Student: How does an antibody grip a site where greasy helix side chains lie among acids and a lysine? The target is a polymerase beta nucleotidyltransferase domain-containing protein from a Latescibacteria bacterium.

Target: MFETDVLDRALKARRGQRNRERVALIDHVASALRVCREKYGVREAFIVGSLIFPHRWDHKSDVDVAIGGASNHILDVMKVVEDVVERDVDVIDLDLHMSADRFRKKGMKIYG

Starting Fv, numbered sequentially along each chain: VH: QVQLQQSGPELVKPGASVKISCKASGYTFTDDYSSWVKQRPGEGPEWIGRINPDNGKISSTGKFKDKATLTADKSSNTAYIHLSSLTSEDSAVYFCARDRGPYTMAYWGQGTTLTVSS VL: DIQMTQSPASLSASVGEAVTITCRLSENVYVRVAWYQQKQGKSPQLLVYRASTLEEGVPSRFSGSGSGTQFSLKINSLQPEDFGTYYCQHYKNRLYTFGGGTKLEIK

The two are predicted to dock like this:
Amino acid sequence: MFETDVLDRALKARRGQRNRERVALIDHVASALRVCREKYGVREAFIVGSLIFPHRWDHKSDVDVAIGGASNHILDVMKVVEDVVERDVDVIDLDLHMSADRFRKKGMKIYG
Amino acid sequence: QVQLQQSGPELVKPGASVKISCKASGYTFTDDYSSWVKQRPGEGPEWIGRINPDNGKISSTGKFKDKATLTADKSSNTAYIHLSSLTSEDSAVYFCARDRGPYTMAYWGQGTTLTVSS
Amino acid sequence: DIQMTQSPASLSASVGEAVTITCRLSENVYVRVAWYQQKQGKSPQLLVYRASTLEEGVPSRFSGSGSGTQFSLKINSLQPEDFGTYYCQHYKNRLYTFGGGTKLEIK
């Protein structure tokens, strides 16, 4: 059916564009986290939350990161990442969080 | 010791423009946002916007996008707010604040009183 | 837009009493809430950020709690210098919004 085929192609194209946007955003967040490594001495960093799951992410999603070795710099890291991604950022402090090992296991490791 | 010293009070006529300065000392100016807050008599604070002095990026409310222009001068550690097309609604105290992260305004200037009077 | 209700609007209390001020939002902001004290004629002073982290130099009689949509500031054993106006402030979509304030007066 031509109408079904057109809809199927349109849905595939939208999913493909969304995934390219997600991957590009991951790259920008990773770069920002590397700046934080150099500037603030962040020992380990992960991207967590919806950003690392293609089916959970959309262009309105927050960015979630988890960091270790930088409890004094949580707000600095939020600032650096937020300036790059231009959306709300949550930073999880792995040194203090009760579920830190879960974030390390399930998160996308950037360094550390 | 952290200090934010604002320029003195302003008395201006409707339709004029004004530029308020906020000179920072005691911290690395380019490491933190500089935020601006408006407070009318008897009212609560109202956030106008912030600037990252390191890269010049600005966030502000839509209400103030055509009213306020934020700038920062890294060489003098000074943030500025330029207010244009002034009306009586712009009469307020304007504060600058050191924003150590995106919502944490730990240190505030003394405030600058702007009076718009015909 | 996020609706923000700070309560109570005013509160009378005696030195030595404990008080609690609440801030309720129409949307989940995780822990992106701060609390400020403002004395008449002065600039606001930060007390608590990230919902529950006490700013350096703030007396331990102040404490913040909450996450998501409901947040509280508690002041134990009120001191004379604690009277003034208190504001919650949230952060969402890279915008800051202050609550309506709570005026804390001597009984």

Tutor: It has to cover the nonpolar patch, target I74, L75 and M78, while accommodating charges such as K79, E82, D83, E86, D88 and D90. Every structure and outcome here is a computer prediction, not a measurement.

Student: Tell me whether heavy Y103F/T104V affects binding.

Tutor: It seems to: predicted binding improves greatly, and this becomes the working design. Heavy F103 still rests on target M78 and V104 on L75, while light R32 and Y91 now reach M78 too. Both substitutions remove a hydroxyl, which probably suits this greasy patch, though neither is tested alone.

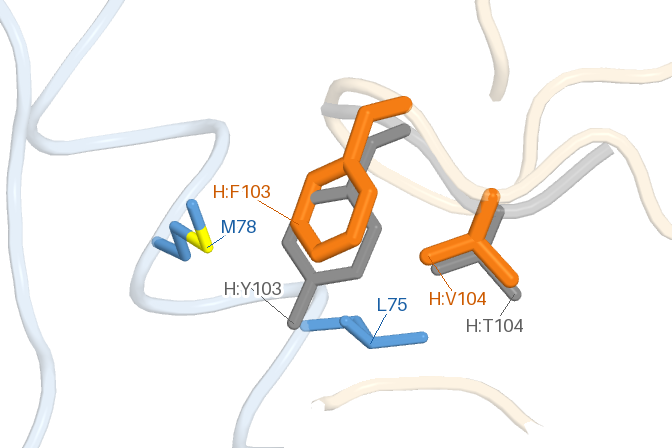
Heavy Y103F/T104V by target L75 and M78, with old side chains gray, new ones orange and target residues blue. Here and below, any dashes link polar atoms that lie close in one sampled model; some don't hold up in repeat predictions, and the text doesn't count them.

Student: True or false: heavy Y33I/K57N would cost some binding.

Tutor: True, predicted binding falls. Heavy I33 keeps the tyrosine's contact with target K79 but cannot hydrogen bond to D83. Heavy N57 bonds to D83, giving up the lysine's salt bridge to E86. The new bond apparently doesn't repay those losses.

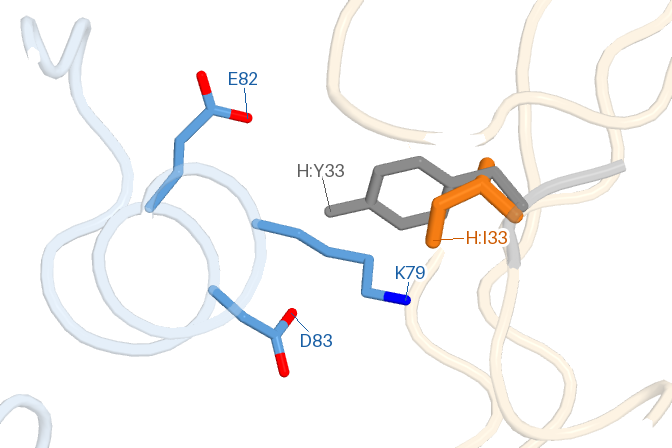
Heavy Y33I with target K79, E82 and D83.

Student: What's the likely effect of heavy R50N/P102A?

Tutor: Likely a large loss in binding. Heavy R50 pairs with target E82, whereas the short, neutral asparagine finds no stable partner. Heavy P102 nestles against target M78, K79 and E82, and alanine retains only M78. Either change could be responsible.

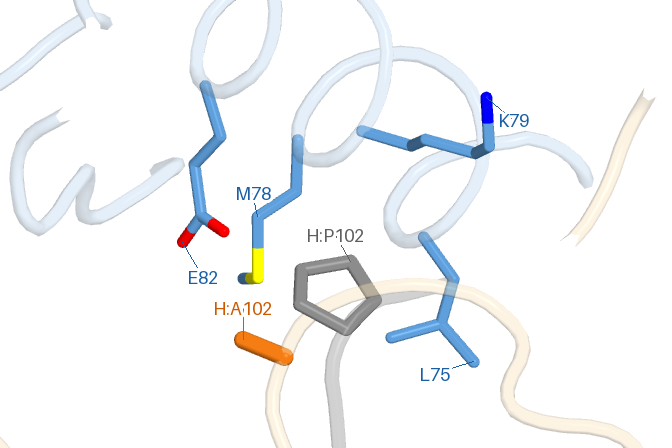
Heavy P102A with target L75, M78, K79 and E82.

Student: Will heavy F103L with light Y30N engage the target more strongly?

Tutor: No, far less strongly in the model. Leucine loses the phenylalanine's hold on target M78, and light N30 hydrogen bonds to D90 where tyrosine lay against it. The binder shifts, pulling heavy P102 off target K79 and E82. Hydrophobicity alone may not suffice at heavy 103.

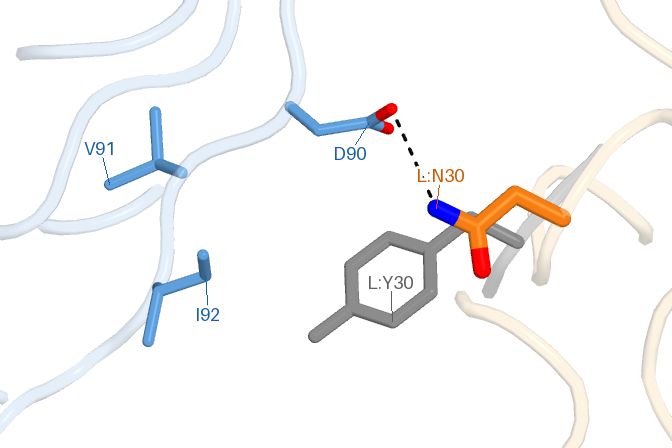
Light Y30N with target D90, V91 and I92.

Student: Describe the change in predicted affinity from light R50D/Y91G.

Tutor: Predicted affinity holds roughly steady, and the working design stays. Light R50 gives up target I74, L75 and a backbone hydrogen bond to V91, leaving aspartate grazing L75. Glycine loses the tyrosine's contacts with target M78 and E82, and even heavy R50's salt bridge to E82 goes. Heavy Y33 and N55 gain contacts with target D83, but these hardly explain such tolerance.

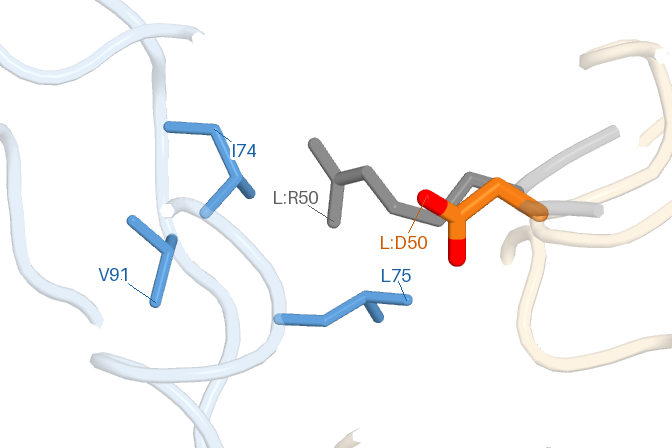
Light R50D with target I74, L75 and V91.

Student: Tell me whether heavy R50Y with light Y30L affects binding.

Tutor: It seems to: predicted binding weakens sharply. Light L30 still lies against target D90, but heavy Y50 has no lasting contact to replace the bridge to E82. Light R32 and Y91 also leave target M78. The previous mutant tolerates losing those same contacts, so they cannot be the whole explanation.

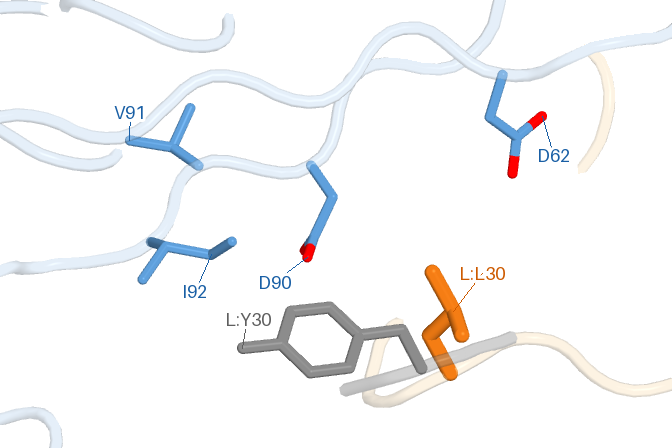
Light Y30L with target D62, D90, V91 and I92.

Student: True or false: light Y49D/R94K would cost some binding.

Tutor: True, the predicted loss is large, with no reliable placement of the binder. In the working design, light Y49 covers target L75, and R94 lies along E82, E86 and R87, making backbone hydrogen bonds. Aspartate would put charge beside a leucine, and lysine lacks arginine's broad, flat tip; both are plausible liabilities.

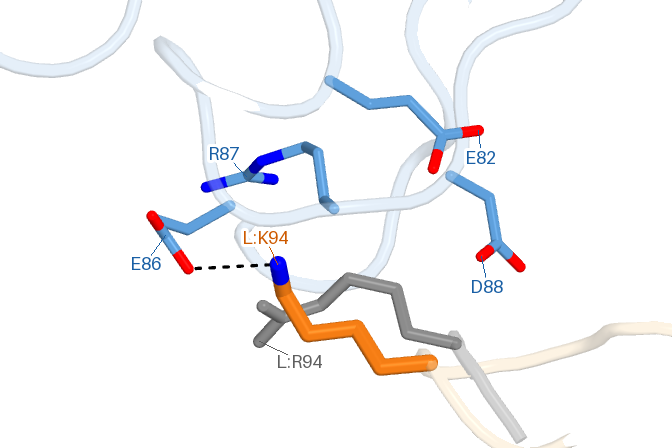
Light R94K with target E82, E86, R87 and D88.

Student: What's the likely effect of heavy P102K/V104W?

Tutor: Likely a severe loss in binding, and the model settles on no convincing complex. Lysine would bring positive charge near target K79, where proline fits compactly, and tryptophan may be too bulky for valine's place on L75.

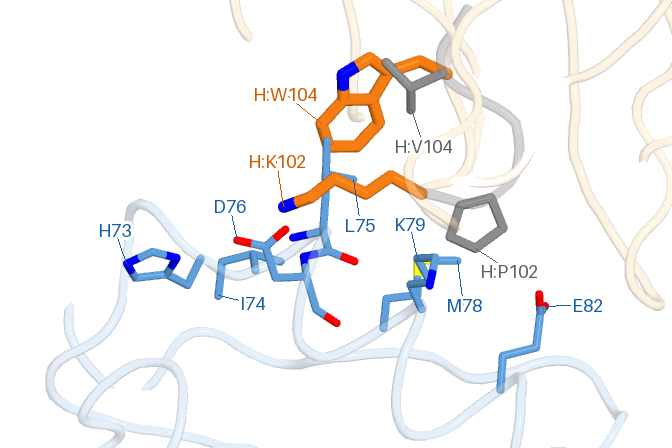
Heavy P102K/V104W laid onto the working design's pose, with target H73 through D76, M78, K79 and E82.

Student: Will heavy D32G/N52D engage the target more strongly?

Tutor: Yes, more strongly by prediction, so this is the new working design. Heavy 32 only brushes target K79 as either residue. Heavy 52 trades a hydrogen bond to target D83 for a salt bridge to K79, and light K92 gains one to D88. These pairings may outweigh having heavy D52 near the like-charged D83, though the glycine could also contribute.

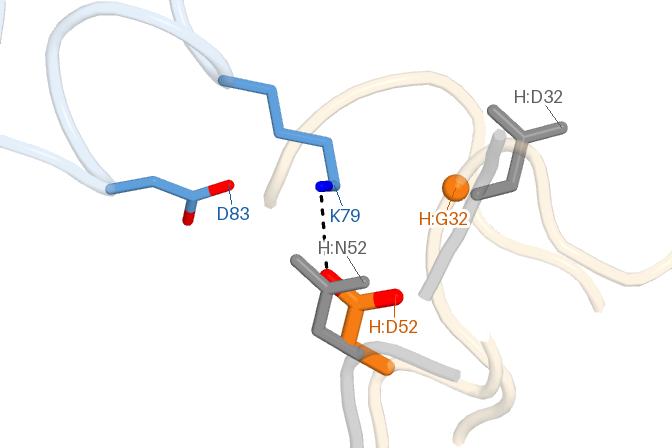
Heavy D32G/N52D with target K79 and D83.

Student: Describe the change in predicted affinity from light Y30K/R32H.

Tutor: Predicted affinity barely moves, and the pair isn't kept. Light H32 loses arginine's salt bridges to target D62, D88 and D90, but stays on M78 and hydrogen bonds to D90. Light K30 gives up tyrosine's contact with target I92 and pairs with D62 and D64. Positive charge seems able to serve this acidic cluster from either position.

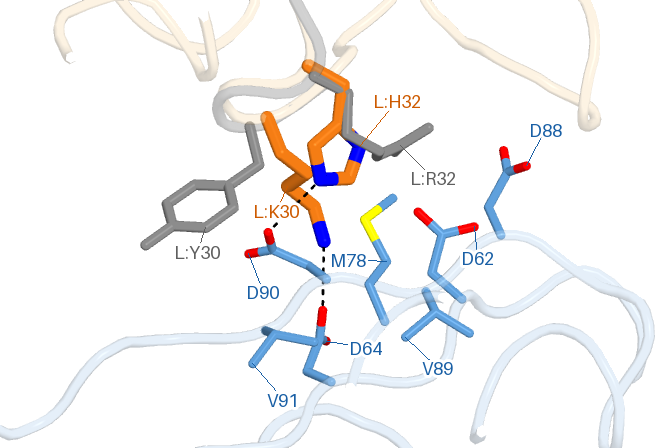
Light Y30K/R32H with target D62, D64, M78 and D88 through V91.

Student: Tell me whether heavy Y33A with light R94I affects binding.

Tutor: It seems to: predicted binding drops steeply, leaving no trustworthy pose. Alanine can reproduce neither heavy Y33's cover over target K79 nor its bond to D83. Isoleucine removes light R94's charge beside target E82 and E86. Both losses may matter.

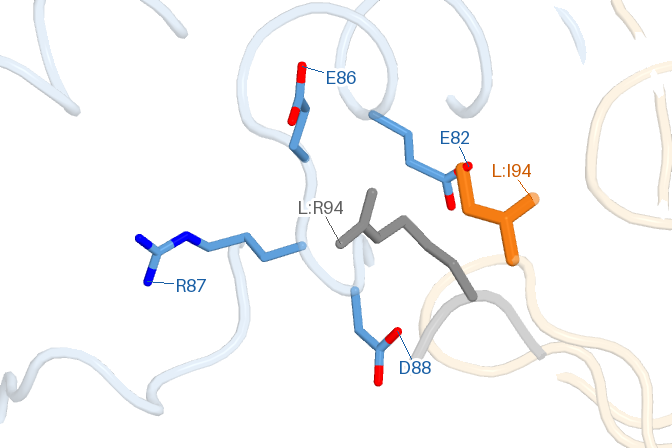
Light R94I laid onto the working design's pose, with target E82, E86, R87 and D88.

Student: True or false: heavy D52E with light R50K would cost some binding.

Tutor: True, much predicted binding is lost. The longer heavy E52 misses target K79 yet stays near D83, keeping the repulsion without the salt bridge. Light K50 merely skims target I74, losing L75 and the V91 backbone. Since an earlier mutant tolerates aspartate at light 50, suspicion leans toward the glutamate.

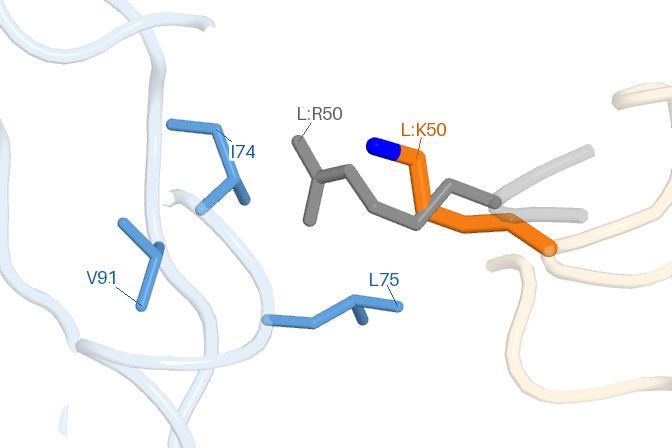
Light R50K with target I74, L75 and V91.

Student: What's the likely effect of heavy Y33N/R100T?

Tutor: Likely a major loss in binding, with no dependable docking. Heavy R100 hardly meets target L75, so it has little direct contact to lose. Asparagine may be too short to take over heavy Y33's work at target K79 and D83, although threonine could also disturb its own loop.

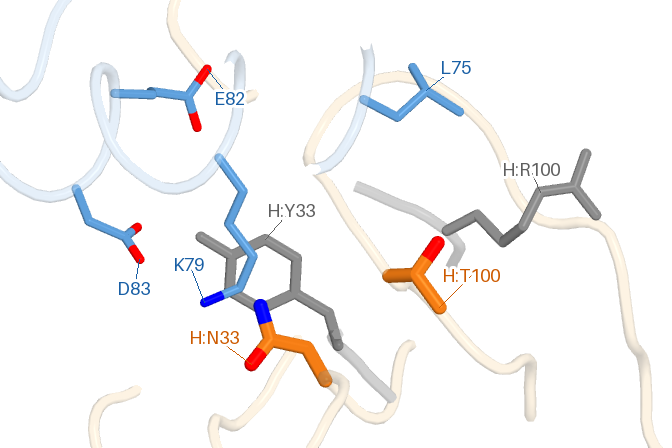
Heavy Y33N/R100T laid onto the working design's pose, with target L75, K79, E82 and D83.

Student: Will heavy G32S/G101S engage the target more strongly?

Tutor: No, much less strongly, the model predicts. Heavy 32 remains marginal. Heavy S101 presses on target L75, which glycine only grazes, and heavy R100 gains a bridge to D76. However, heavy P102 leaves target K79, light R32 leaves M78 and light R50 leaves L75. Even a small side chain may unsettle this loop's fit.

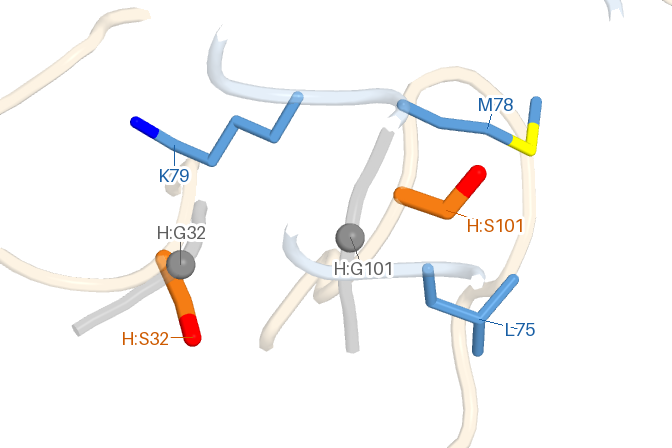
Heavy G32S/G101S with target L75, M78 and K79.

Student: Describe the change in predicted affinity from heavy G101F with light K92L.

Tutor: Predicted affinity falls a long way, and no credible pose emerges. Phenylalanine may crowd the target helix near L75, where glycine needs little room, while leucine cannot keep light K92's salt bridge to target D88.

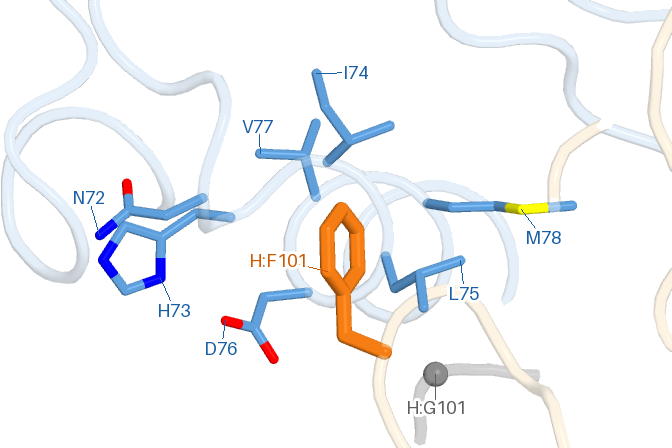
Heavy G101F laid onto the working design's pose, with target N72 through M78.

Student: Tell me whether heavy D52G/G101Y affects binding.

Tutor: It seems to: predicted binding weakens greatly. Heavy G52 forfeits the bridge to target K79, and Y101, for all its size, scarcely reaches L75. Heavy P102 comes off target K79 and E82, and V104 off L75, again suggesting a displaced loop.

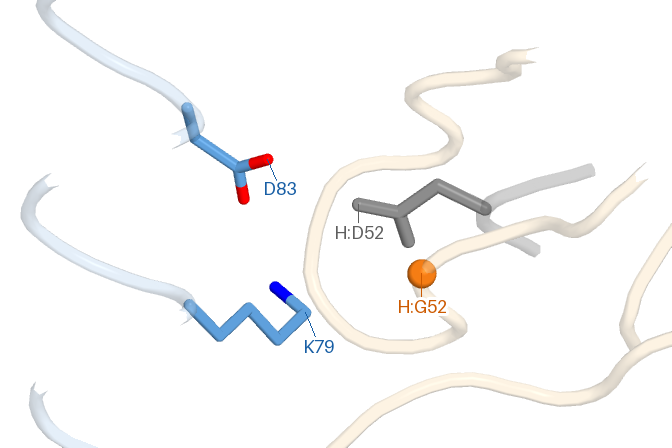
Heavy D52G with target K79 and D83.

Student: Which design comes out best overall?

Tutor: The one carrying heavy D32G/N52D/Y103F/T104V, predicted to bind far better than the start, with a confidently modelled interface.

Final Fv: VH: QVQLQQSGPELVKPGASVKISCKASGYTFTDGYSSWVKQRPGEGPEWIGRIDPDNGKISSTGKFKDKATLTADKSSNTAYIHLSSLTSEDSAVYFCARDRGPFVMAYWGQGTTLTVSS VL: DIQMTQSPASLSASVGEAVTITCRLSENVYVRVAWYQQKQGKSPQLLVYRASTLEEGVPSRFSGSGSGTQFSLKINSLQPEDFGTYYCQHYKNRLYTFGGGTKLEIK

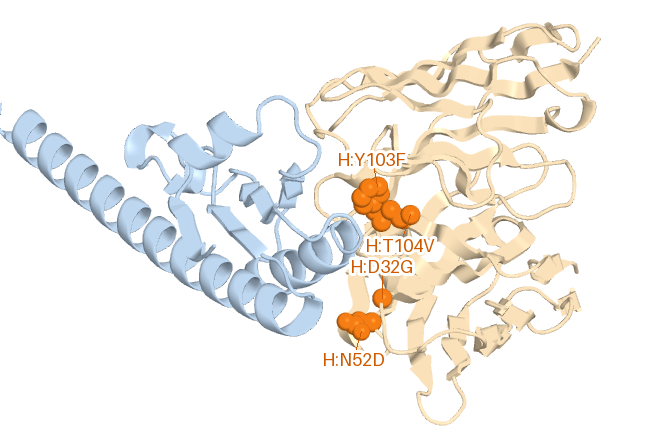
The whole final complex, with the target pale blue, the binder pale orange and side chains differing from the start as orange spheres.

Student: So what does this target want from a binder?

Tutor: The predictions favor a compact, nonpolar heavy CDR3 over target L75 and M78: glycine at 101, proline at 102, phenylalanine at 103 and valine at 104. Around it, they favor heavy Y33 across target K79 and D83, a short acid at heavy 52 for K79, and positive residues at heavy 50 and 57 for E82 and E86. On the light chain, they favor Y49 over target L75, R94 along E82 and E86, and positive charge at 30 or 32 facing the acids around D62 and D90.

Light 50 and 91 look more forgiving, at least when changed together. The predictions discourage added bulk or charge at heavy 101, 102 and 104, a longer acid at heavy 52, and replacing heavy Y33, heavy R50 or light R94. Because every substitution comes paired, each single-position preference remains an inference.